Side-chain recognition between a minibinder and a TerB family protein

The target is a TerB family tellurite resistance protein from Bacteroidota, or possibly one domain of it: MQNESYHLGLLHFVHLLVTVDGHIDERERAAILAIKKEENISDKVFHDFEMKAESASEPEIYTDGIAYFAAYTDEEKLAAFVHLYKLAEADASITNKEVRFLLYGLKATKISFEDVVLTAGMSGK

The starting design is a 76-residue minibinder: GLRRAYRLFLEFVRTRDVRVARRFRREVARSEPYFPPRARKIMRILAERVEDYLAGDPEANLFFEELAAPDSLFNQ

Predicted structure:
Amino acid sequence: MQNESYHLGLLHFVHLLVTVDGHIDERERAAILAIKKEENISDKVFHDFEMKAESASEPEIYTDGIAYFAAYTDEEKLAAFVHLYKLAEADASITNKEVRFLLYGLKATKISFEDVVLTAGMSGK
Amino acid sequence: GLRRAYRLFLEFVRTRDVRVARRFRREVARSEPYFPPRARKIMRILAERVEDYLAGDPEANLFFEELAAPDSLFNQ
């Protein structure tokens, strides 16, 4: 079942994670497109977010992302954090800011880091 | 294992106790071969930040202060 609010929230946090240290590189862009495909995010939703990402400030994207995430079910939160956890390595290294972003979110939502790691391992990638 | 190591890390975030830091670093060292590769990299970063904090590094202090910040926005 497609969930536009789930997809928009995910895209906000994916954007924040990949831009935390600056510009998006090719590996990060490929990882974003893989998420789009895996979640069946429509071209319209994806394009709408890309237009927002080009025009909105980082604080605005953060504030809106928090609002989307607040409405997530526990299942949606876990699924989103699995994507973020996998994405943190997409550029061949994991930075302090990426780790802090991920762990702060897990702590704030009370999602277990071990559950994310186990769930990610079940997907085989 | 990973569950215990992460629990010790979160305890250190809360307490800043050097004895908790020592137990965390020991647990990571003994458990590291069994961590999935991505989780291993993350746990290595955390162990380095704990070591830097104990050495008085201002960047490590900021890391822990920001991680400990209130999370009321996520729980609204």

The site is largely helical. Target residues Y85, I94, V99, L103, F113 and V117 offer a nonpolar surface, accompanied by the polar E89, N96, R100 and E114. The binder meets it with helices 1, 3 and 4 and a loop near its C-terminus. All structures and binding changes described here come from computation, not from measurement.

The first round makes the edit R38F in binder helix 3, where the arginine lies against target Y85 and K86 and forms a salt bridge with E89. R38F likely makes the design a tighter binder than the start. The phenyl ring keeps contact with Y85 and E89 and adds A88 and I94. Covering this nonpolar patch apparently outweighs the loss of two salt bridges to E89, one from this position and one from binder K41. The variant becomes the running best.

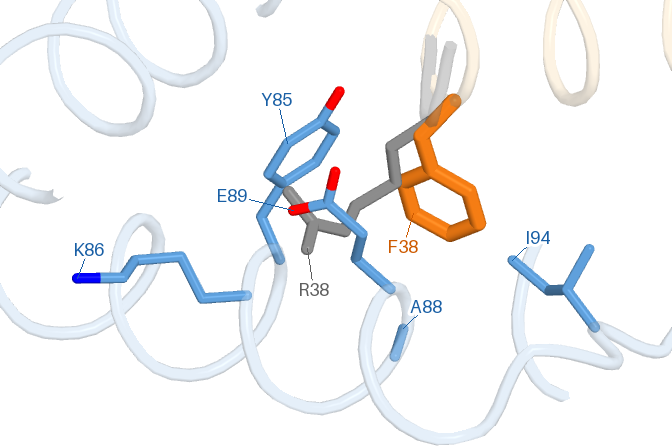
R38F beside target Y85, K86, A88, E89 and I94, with the old side chain gray, the new one orange and target residues blue. Each close-up shows one of several predicted models, with close polar atoms joined by dashes; some don't hold up in repeat predictions, and the text doesn't count them.

R3Y, in helix 1, replaces an arginine that hydrogen-bonds to target S112 and pairs with E114 and D115. The mutation is predicted to spare affinity for the target. Tyrosine retains only a contact with E114, which suggests that the polar network contributes little net energy, as is common where water competes for charged groups. The edit is not kept.

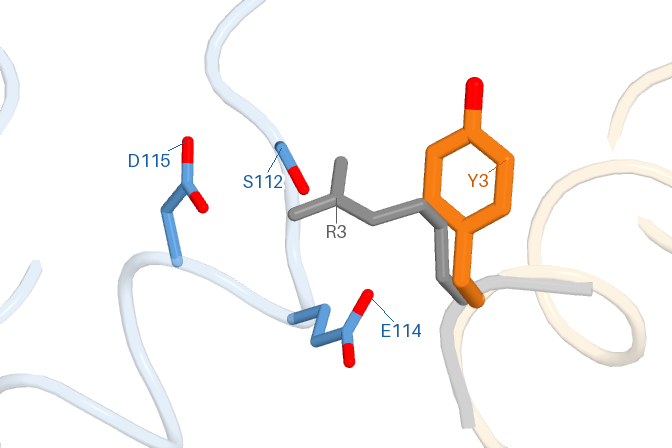
R3Y with target S112, E114 and D115.

The next round combines L2Y/A39M/R49D. Binder L2 and A39 both touch target F113 and V117, with L2 also reaching E114 and A39 making a backbone hydrogen bond to Y85; R49 hydrogen-bonds to N96. In the model, what these edits do to binding is leave it about as it is. Y2 and M39 still meet F113 and V117, the bond to Y85 disappears, and D49 trades N96 for a salt bridge with R100. Gains and losses may cancel, and the running best stands.

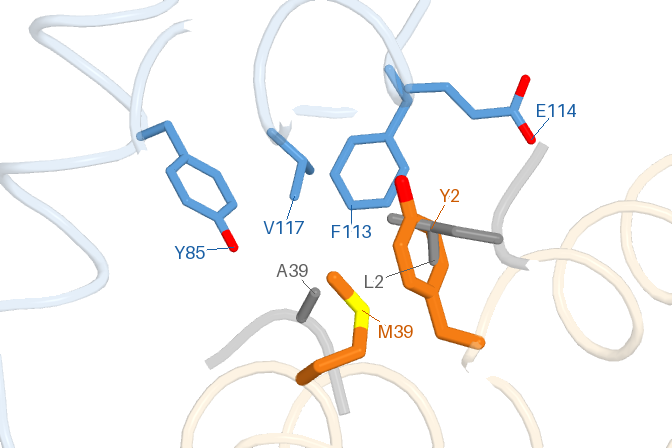
L2Y and A39M with target Y85, F113, E114 and V117.

L46W enlarges a helix 3 leucine that rests on target L103. The predicted effect on target engagement is a large reduction. Tryptophan reaches V99 and F113 as well as L103, but binder R49 loses its packing against N96. The indole is probably too bulky here and disturbs the seating of the helix, so more contacts need not mean a better fit. Leucine stays.

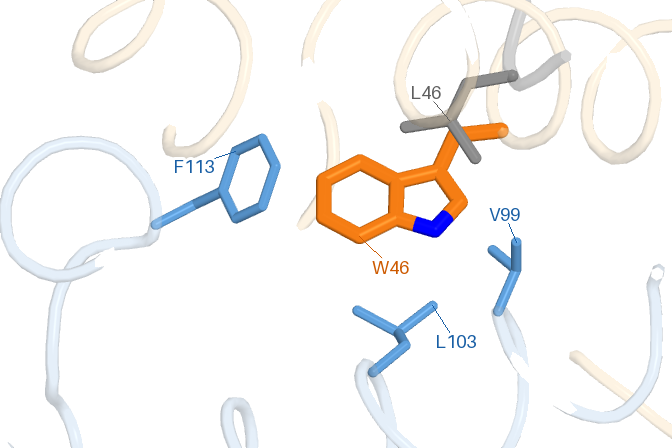
L46W with target V99, L103 and F113.

Y6F/F38Y/E66D alters three helices at once. Binder Y6 touches target L103 and F113, F38 covers the patch around A88 and I94, and E66 lies along R100 in a salt bridge. One would expect this variant to bind much more weakly than the running best. F6 keeps the same partners, Y38 adds a hydrogen bond to the A88 backbone, and D66 keeps the bridge but loses the packing. This round alone cannot assign the loss to any one edit, and all three are dropped.

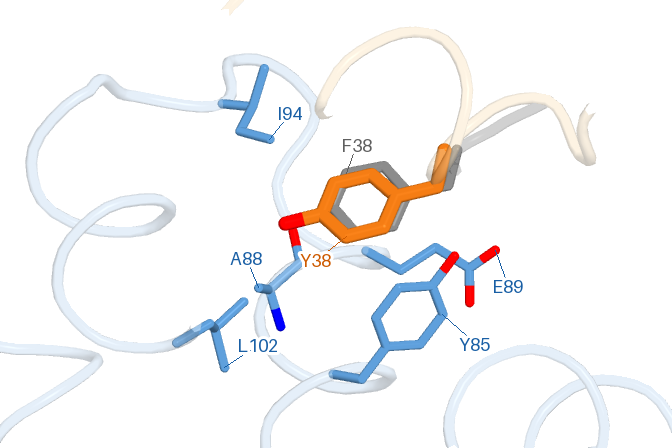
F38Y with target Y85, A88, E89, I94 and L102.

In R3K/A69I/N75F, the first edit again replaces the arginine facing target S112, E114 and D115. The others lie in the binder's terminal loop, where A69 grazes Y104 and K107 and N75 has no consistent partner. Carrying these edits, the binder is essentially unchanged in predicted binding. K3 only touches E114, I69 makes a backbone hydrogen bond to Y104, and F75 reaches A108 and K110. The new contacts bring no net benefit, and the set is left behind.

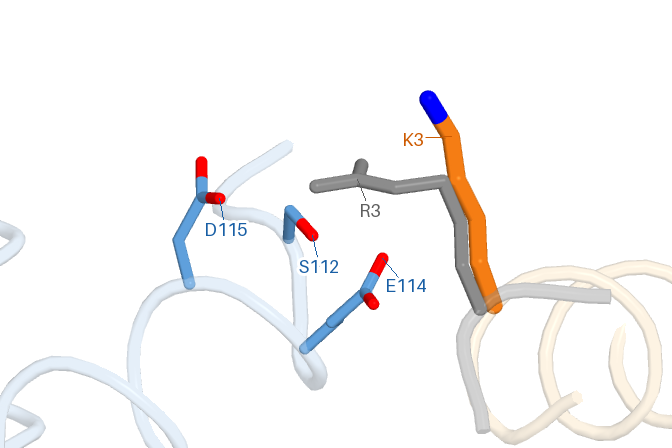
R3K with target S112, E114 and D115.

I42L swaps one isomer for another in helix 3, where the isoleucine sits against target Y85 and F113. The edit likely makes a far looser binder than the running best. Leucine touches the same two rings, so the contacts do not explain the drop. Moving the side-chain branch one carbon outward may spoil a close fit. Isoleucine is retained.

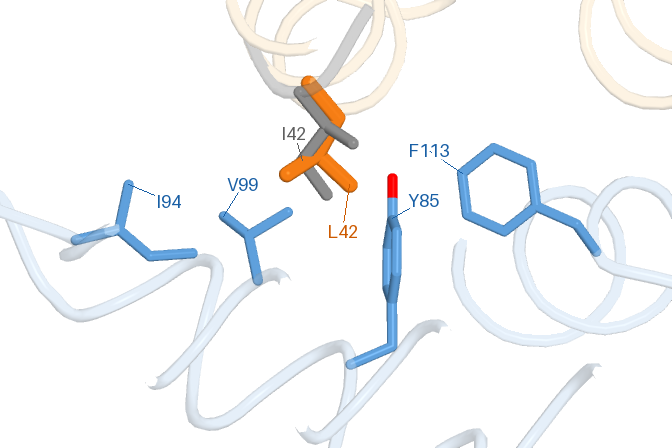
I42L with target Y85, I94, V99 and F113.

The following round makes F9L/E66R/F74Y. Binder F9 only brushes target L103, E66 pairs with R100, and F74 lies among F13, I66, F69, Y104, A108 and T109. Together the mutations are predicted to boost affinity. L9 remains marginal, R66 lies against R100 despite their like charges, and Y74 relocates to Y62. Binder I42 and L46 also gain contact with V99. The repositioned loop or the closer seating of helix 3 may be responsible, but no edit can be credited alone. All three enter the running best.

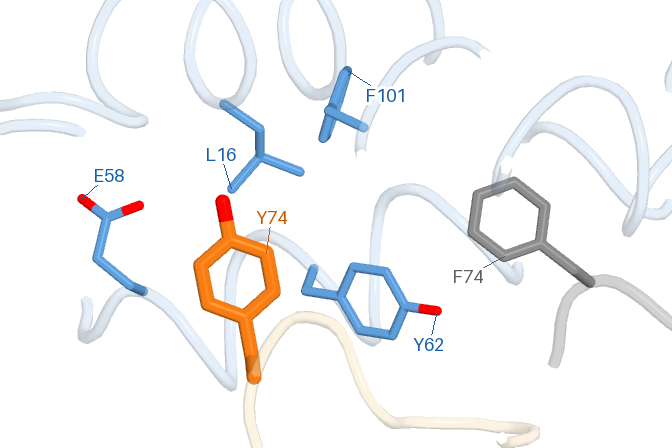
F74Y with target L16, E58, Y62 and F101, the old binder laid onto the new pose.

A39Y puts a large ring in place of the helix 3 alanine that touches target F113 and V117 and bonds through its backbone to Y85. What A39Y is computed to do to binding is weaken it greatly. The model finds no reliable arrangement for the complex, so new contacts cannot be read. Since flexible methionine was accommodated here alongside other edits, the likely difficulty is rigid bulk at a point of close approach. Alanine stays.

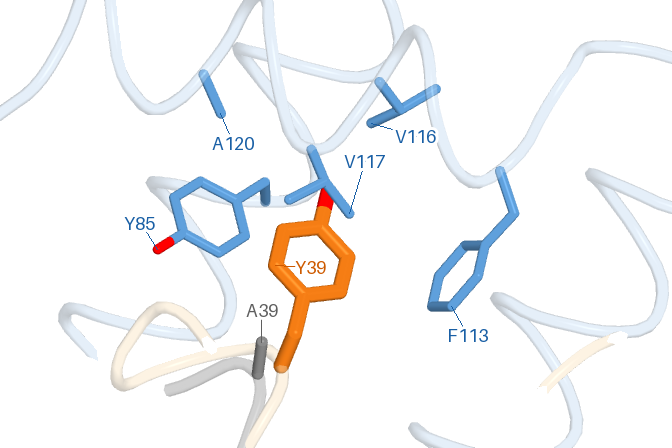
A39Y with target Y85, F113, V116, V117 and A120.

L73P changes a loop leucine that contacts target Y62 and F101. The modelled effect on target engagement is an improvement over the running best. Proline lies against Y62 and Y104, while neighboring binder S72 gains contact with Y62 and a backbone hydrogen bond to Y104, as P70 loses one. Proline restricts the backbone and plausibly holds the loop in a shape suited to these two rings. The edit is carried forward.

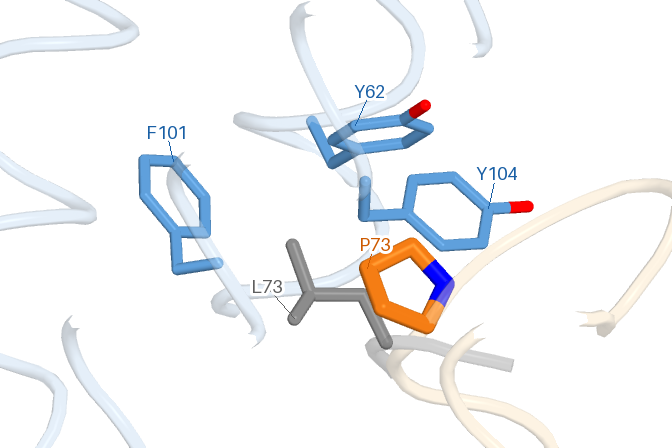
L73P with target Y62, F101 and Y104.

A68S adds a hydroxyl to a helix 4 alanine that makes only glancing contact with target K107. One would expect the variant to bind more weakly than the running best. Serine is just as peripheral, although binder Y6 loses contact with L103. The cause may be indirect, since serine favors a helix less than alanine does. The edit is discarded.

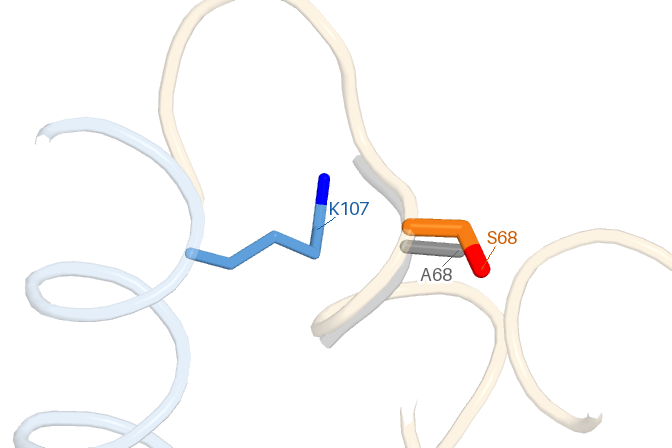
A68S with target K107.

L2Y/P36N/P73D touches both ends of the interface. Binder L2 meets target F113 and V117, loop residue P36 meets V117, and P73 meets Y62 and Y104. Carrying these edits, the binder is severely impaired in predicted binding, and its position on the target becomes uncertain. L2Y appeared earlier in a neutral combination, so suspicion falls on exchanging two rigid, nonpolar prolines for polar residues, though neither is tested alone. None is kept.

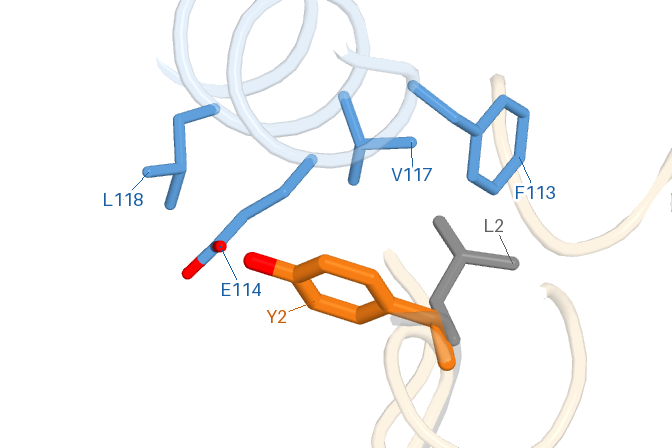
L2Y with target F113, E114, V117 and L118.

F38Y now comes by itself, at the phenylalanine covering target Y85, A88, E89 and I94. It likely makes a much looser binder than the running best. Tyrosine keeps all four partners and adds a hydrogen bond to the A88 backbone. That bond may fail to repay the cost of stripping water from the hydroxyl, or it may shift the ring. This edit could thus have sufficed for the loss with Y6F/F38Y/E66D. Phenylalanine stays.

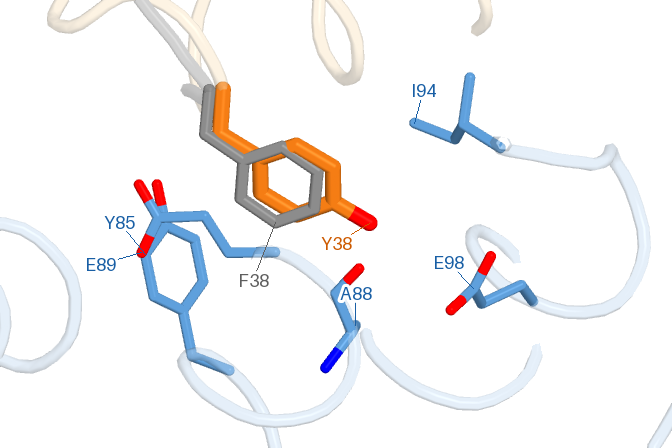
F38Y with target Y85, A88, E89, I94 and E98.

R49N shortens the helix 3 arginine that lies against target N96 and hydrogen-bonds to it. The mutation is predicted to compromise affinity. Asparagine hydrogen-bonds to both N96 and R100, but packing is lost at N96 and between binder R66 and R100. That packing may matter more than an extra bond. Aspartate, also short, passed in a neutral combination, perhaps helped by its salt bridge or its companion edits. Arginine is retained.

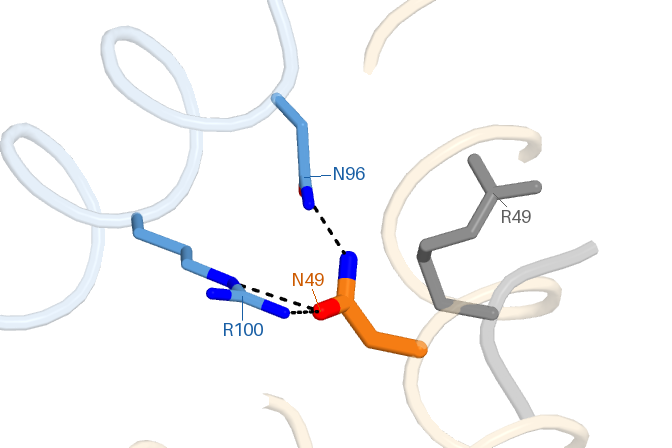
R49N with target N96 and R100.

F63D replaces a helix 4 ring that rests on target N96 and R100. What F63D does to predicted binding is weaken it sharply. Aspartate looks complementary, with a hydrogen bond to N96 and a salt bridge to R100, yet binder R49 loses its hold on N96 and R66 its packing on R100. These polar target residues seem better served by a broad ring lying against them than by a small charged partner. The edit is dropped.

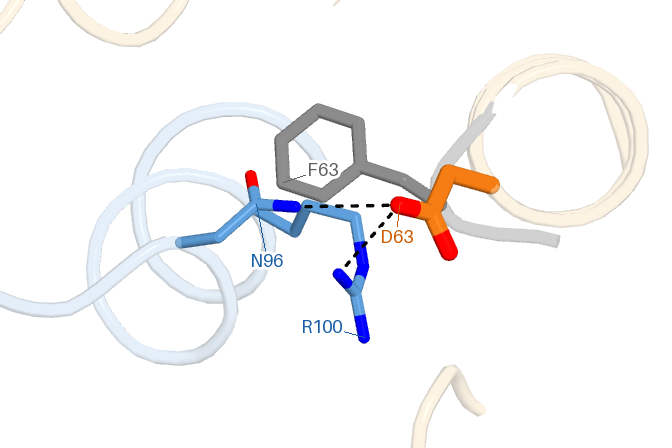
F63D with target N96 and R100.

L9Y/L10Q/R66P changes two helix 1 leucines, which in the running best touch target L103 and K107 respectively, and the helix 4 arginine beside R100. The computed effect on target engagement is a steep reduction. Y9 scarcely reaches L103, Q10 has no stable partner, and P66 turns to Y104, while binder A69 and S72 lose their backbone bonds to Y104. Proline may distort helix 4, but the lost leucine contacts could matter too. The running best stands.

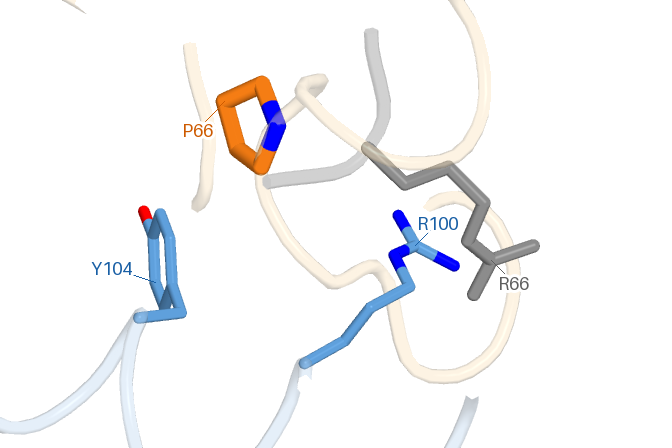
R66P with target R100 and Y104.

A68V returns to the helix 4 alanine at the fringe of target K107. One would expect this variant to bind far more weakly than the running best. Valine makes only faint contact with Y104 and K107, while binder S72 and P73 lose their interactions with Y104. Like serine, valine is less suited to a helix than alanine, and its branched bulk may also displace the following loop. Alanine again stays.

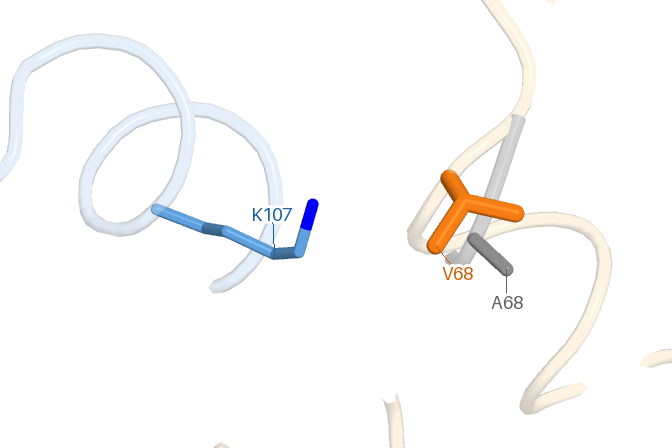
A68V with target K107.

M43D introduces a charge where a helix 3 methionine contacts target F113. Carrying M43D, the binder is predicted to be greatly impaired in binding, and no dependable pose emerges. A carboxylate would probably be costly to bury against this aromatic ring, and it lacks methionine's nonpolar reach. The edit is not kept.

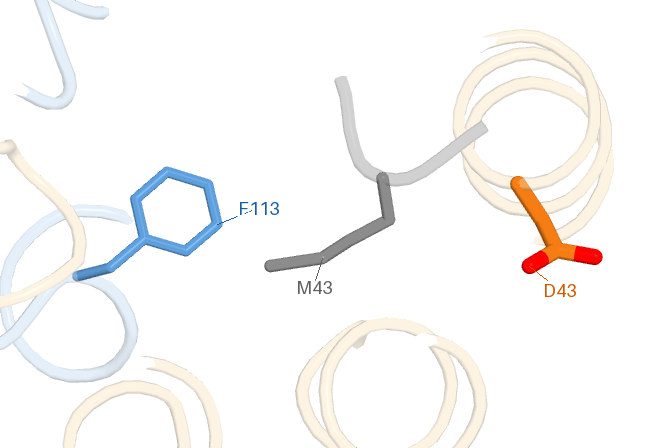
M43D with target F113, the variant laid onto the earlier design's pose.

R66K exchanges one positive residue for another in helix 4, where the arginine lies alongside target R100. The edit likely makes the binder neither tighter nor looser than the running best. Lysine keeps both the contact and the like-charge proximity, suggesting that a long side chain serves here without needing a guanidinium group. The running best remains as it is.

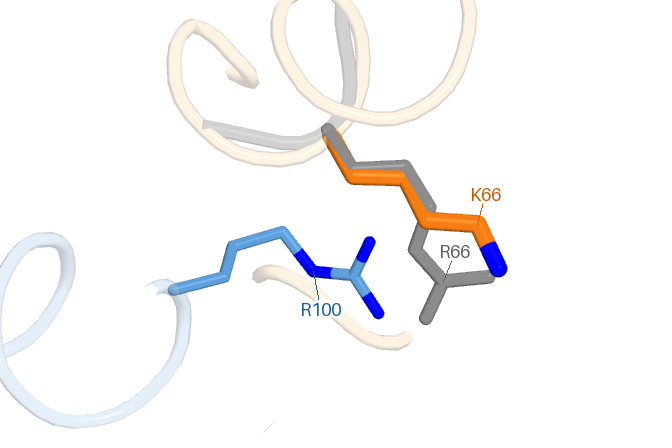
R66K with target R100.

The best design overall carries F9L/R38F/E66R/L73P/F74Y. It is predicted to bind far better than the start, and its interface is modelled with confidence: GLRRAYRLLLEFVRTRDVRVARRFRREVARSEPYFPPFARKIMRILAERVEDYLAGDPEANLFFERLAAPDSPYNQ

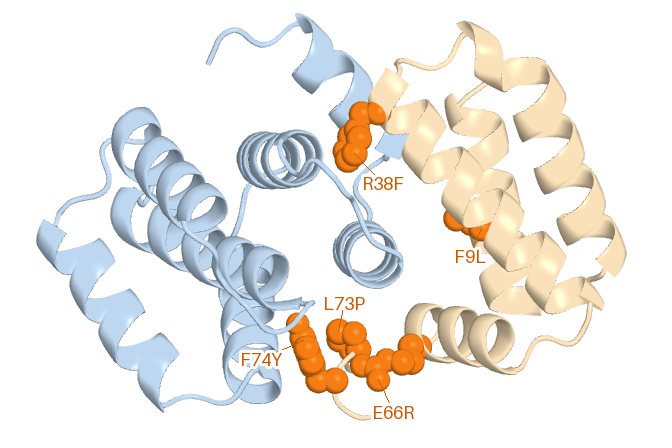
The whole final complex, with the target pale blue, the binder pale orange and side chains that differ from the start as orange spheres.

The predictions favor a closely fitted nonpolar face on binder helix 3. That means phenylalanine at 38 over target Y85, A88 and I94, alanine at 39 near F113 and V117, isoleucine at 42 between Y85, V99 and F113, methionine at 43 against F113, and leucine at 46 on V99 and L103. Around target N96 and R100, they favor side chains that supply packing: arginine at binder 49, phenylalanine at 63, and arginine or lysine at 66. Alanine at 68 and proline at 73 suit the loop's approach to target Y62 and Y104, while binder position 3 tolerates varied chemistry.

They disfavor bulky rings at binder 39 or 46, a hydroxyl on the ring at 38, leucine at 42, aspartate at 43 or 63, and serine or valine at 68. In these models, an added hydrogen bond or salt bridge is generally a poor trade for a well-fitted nonpolar contact.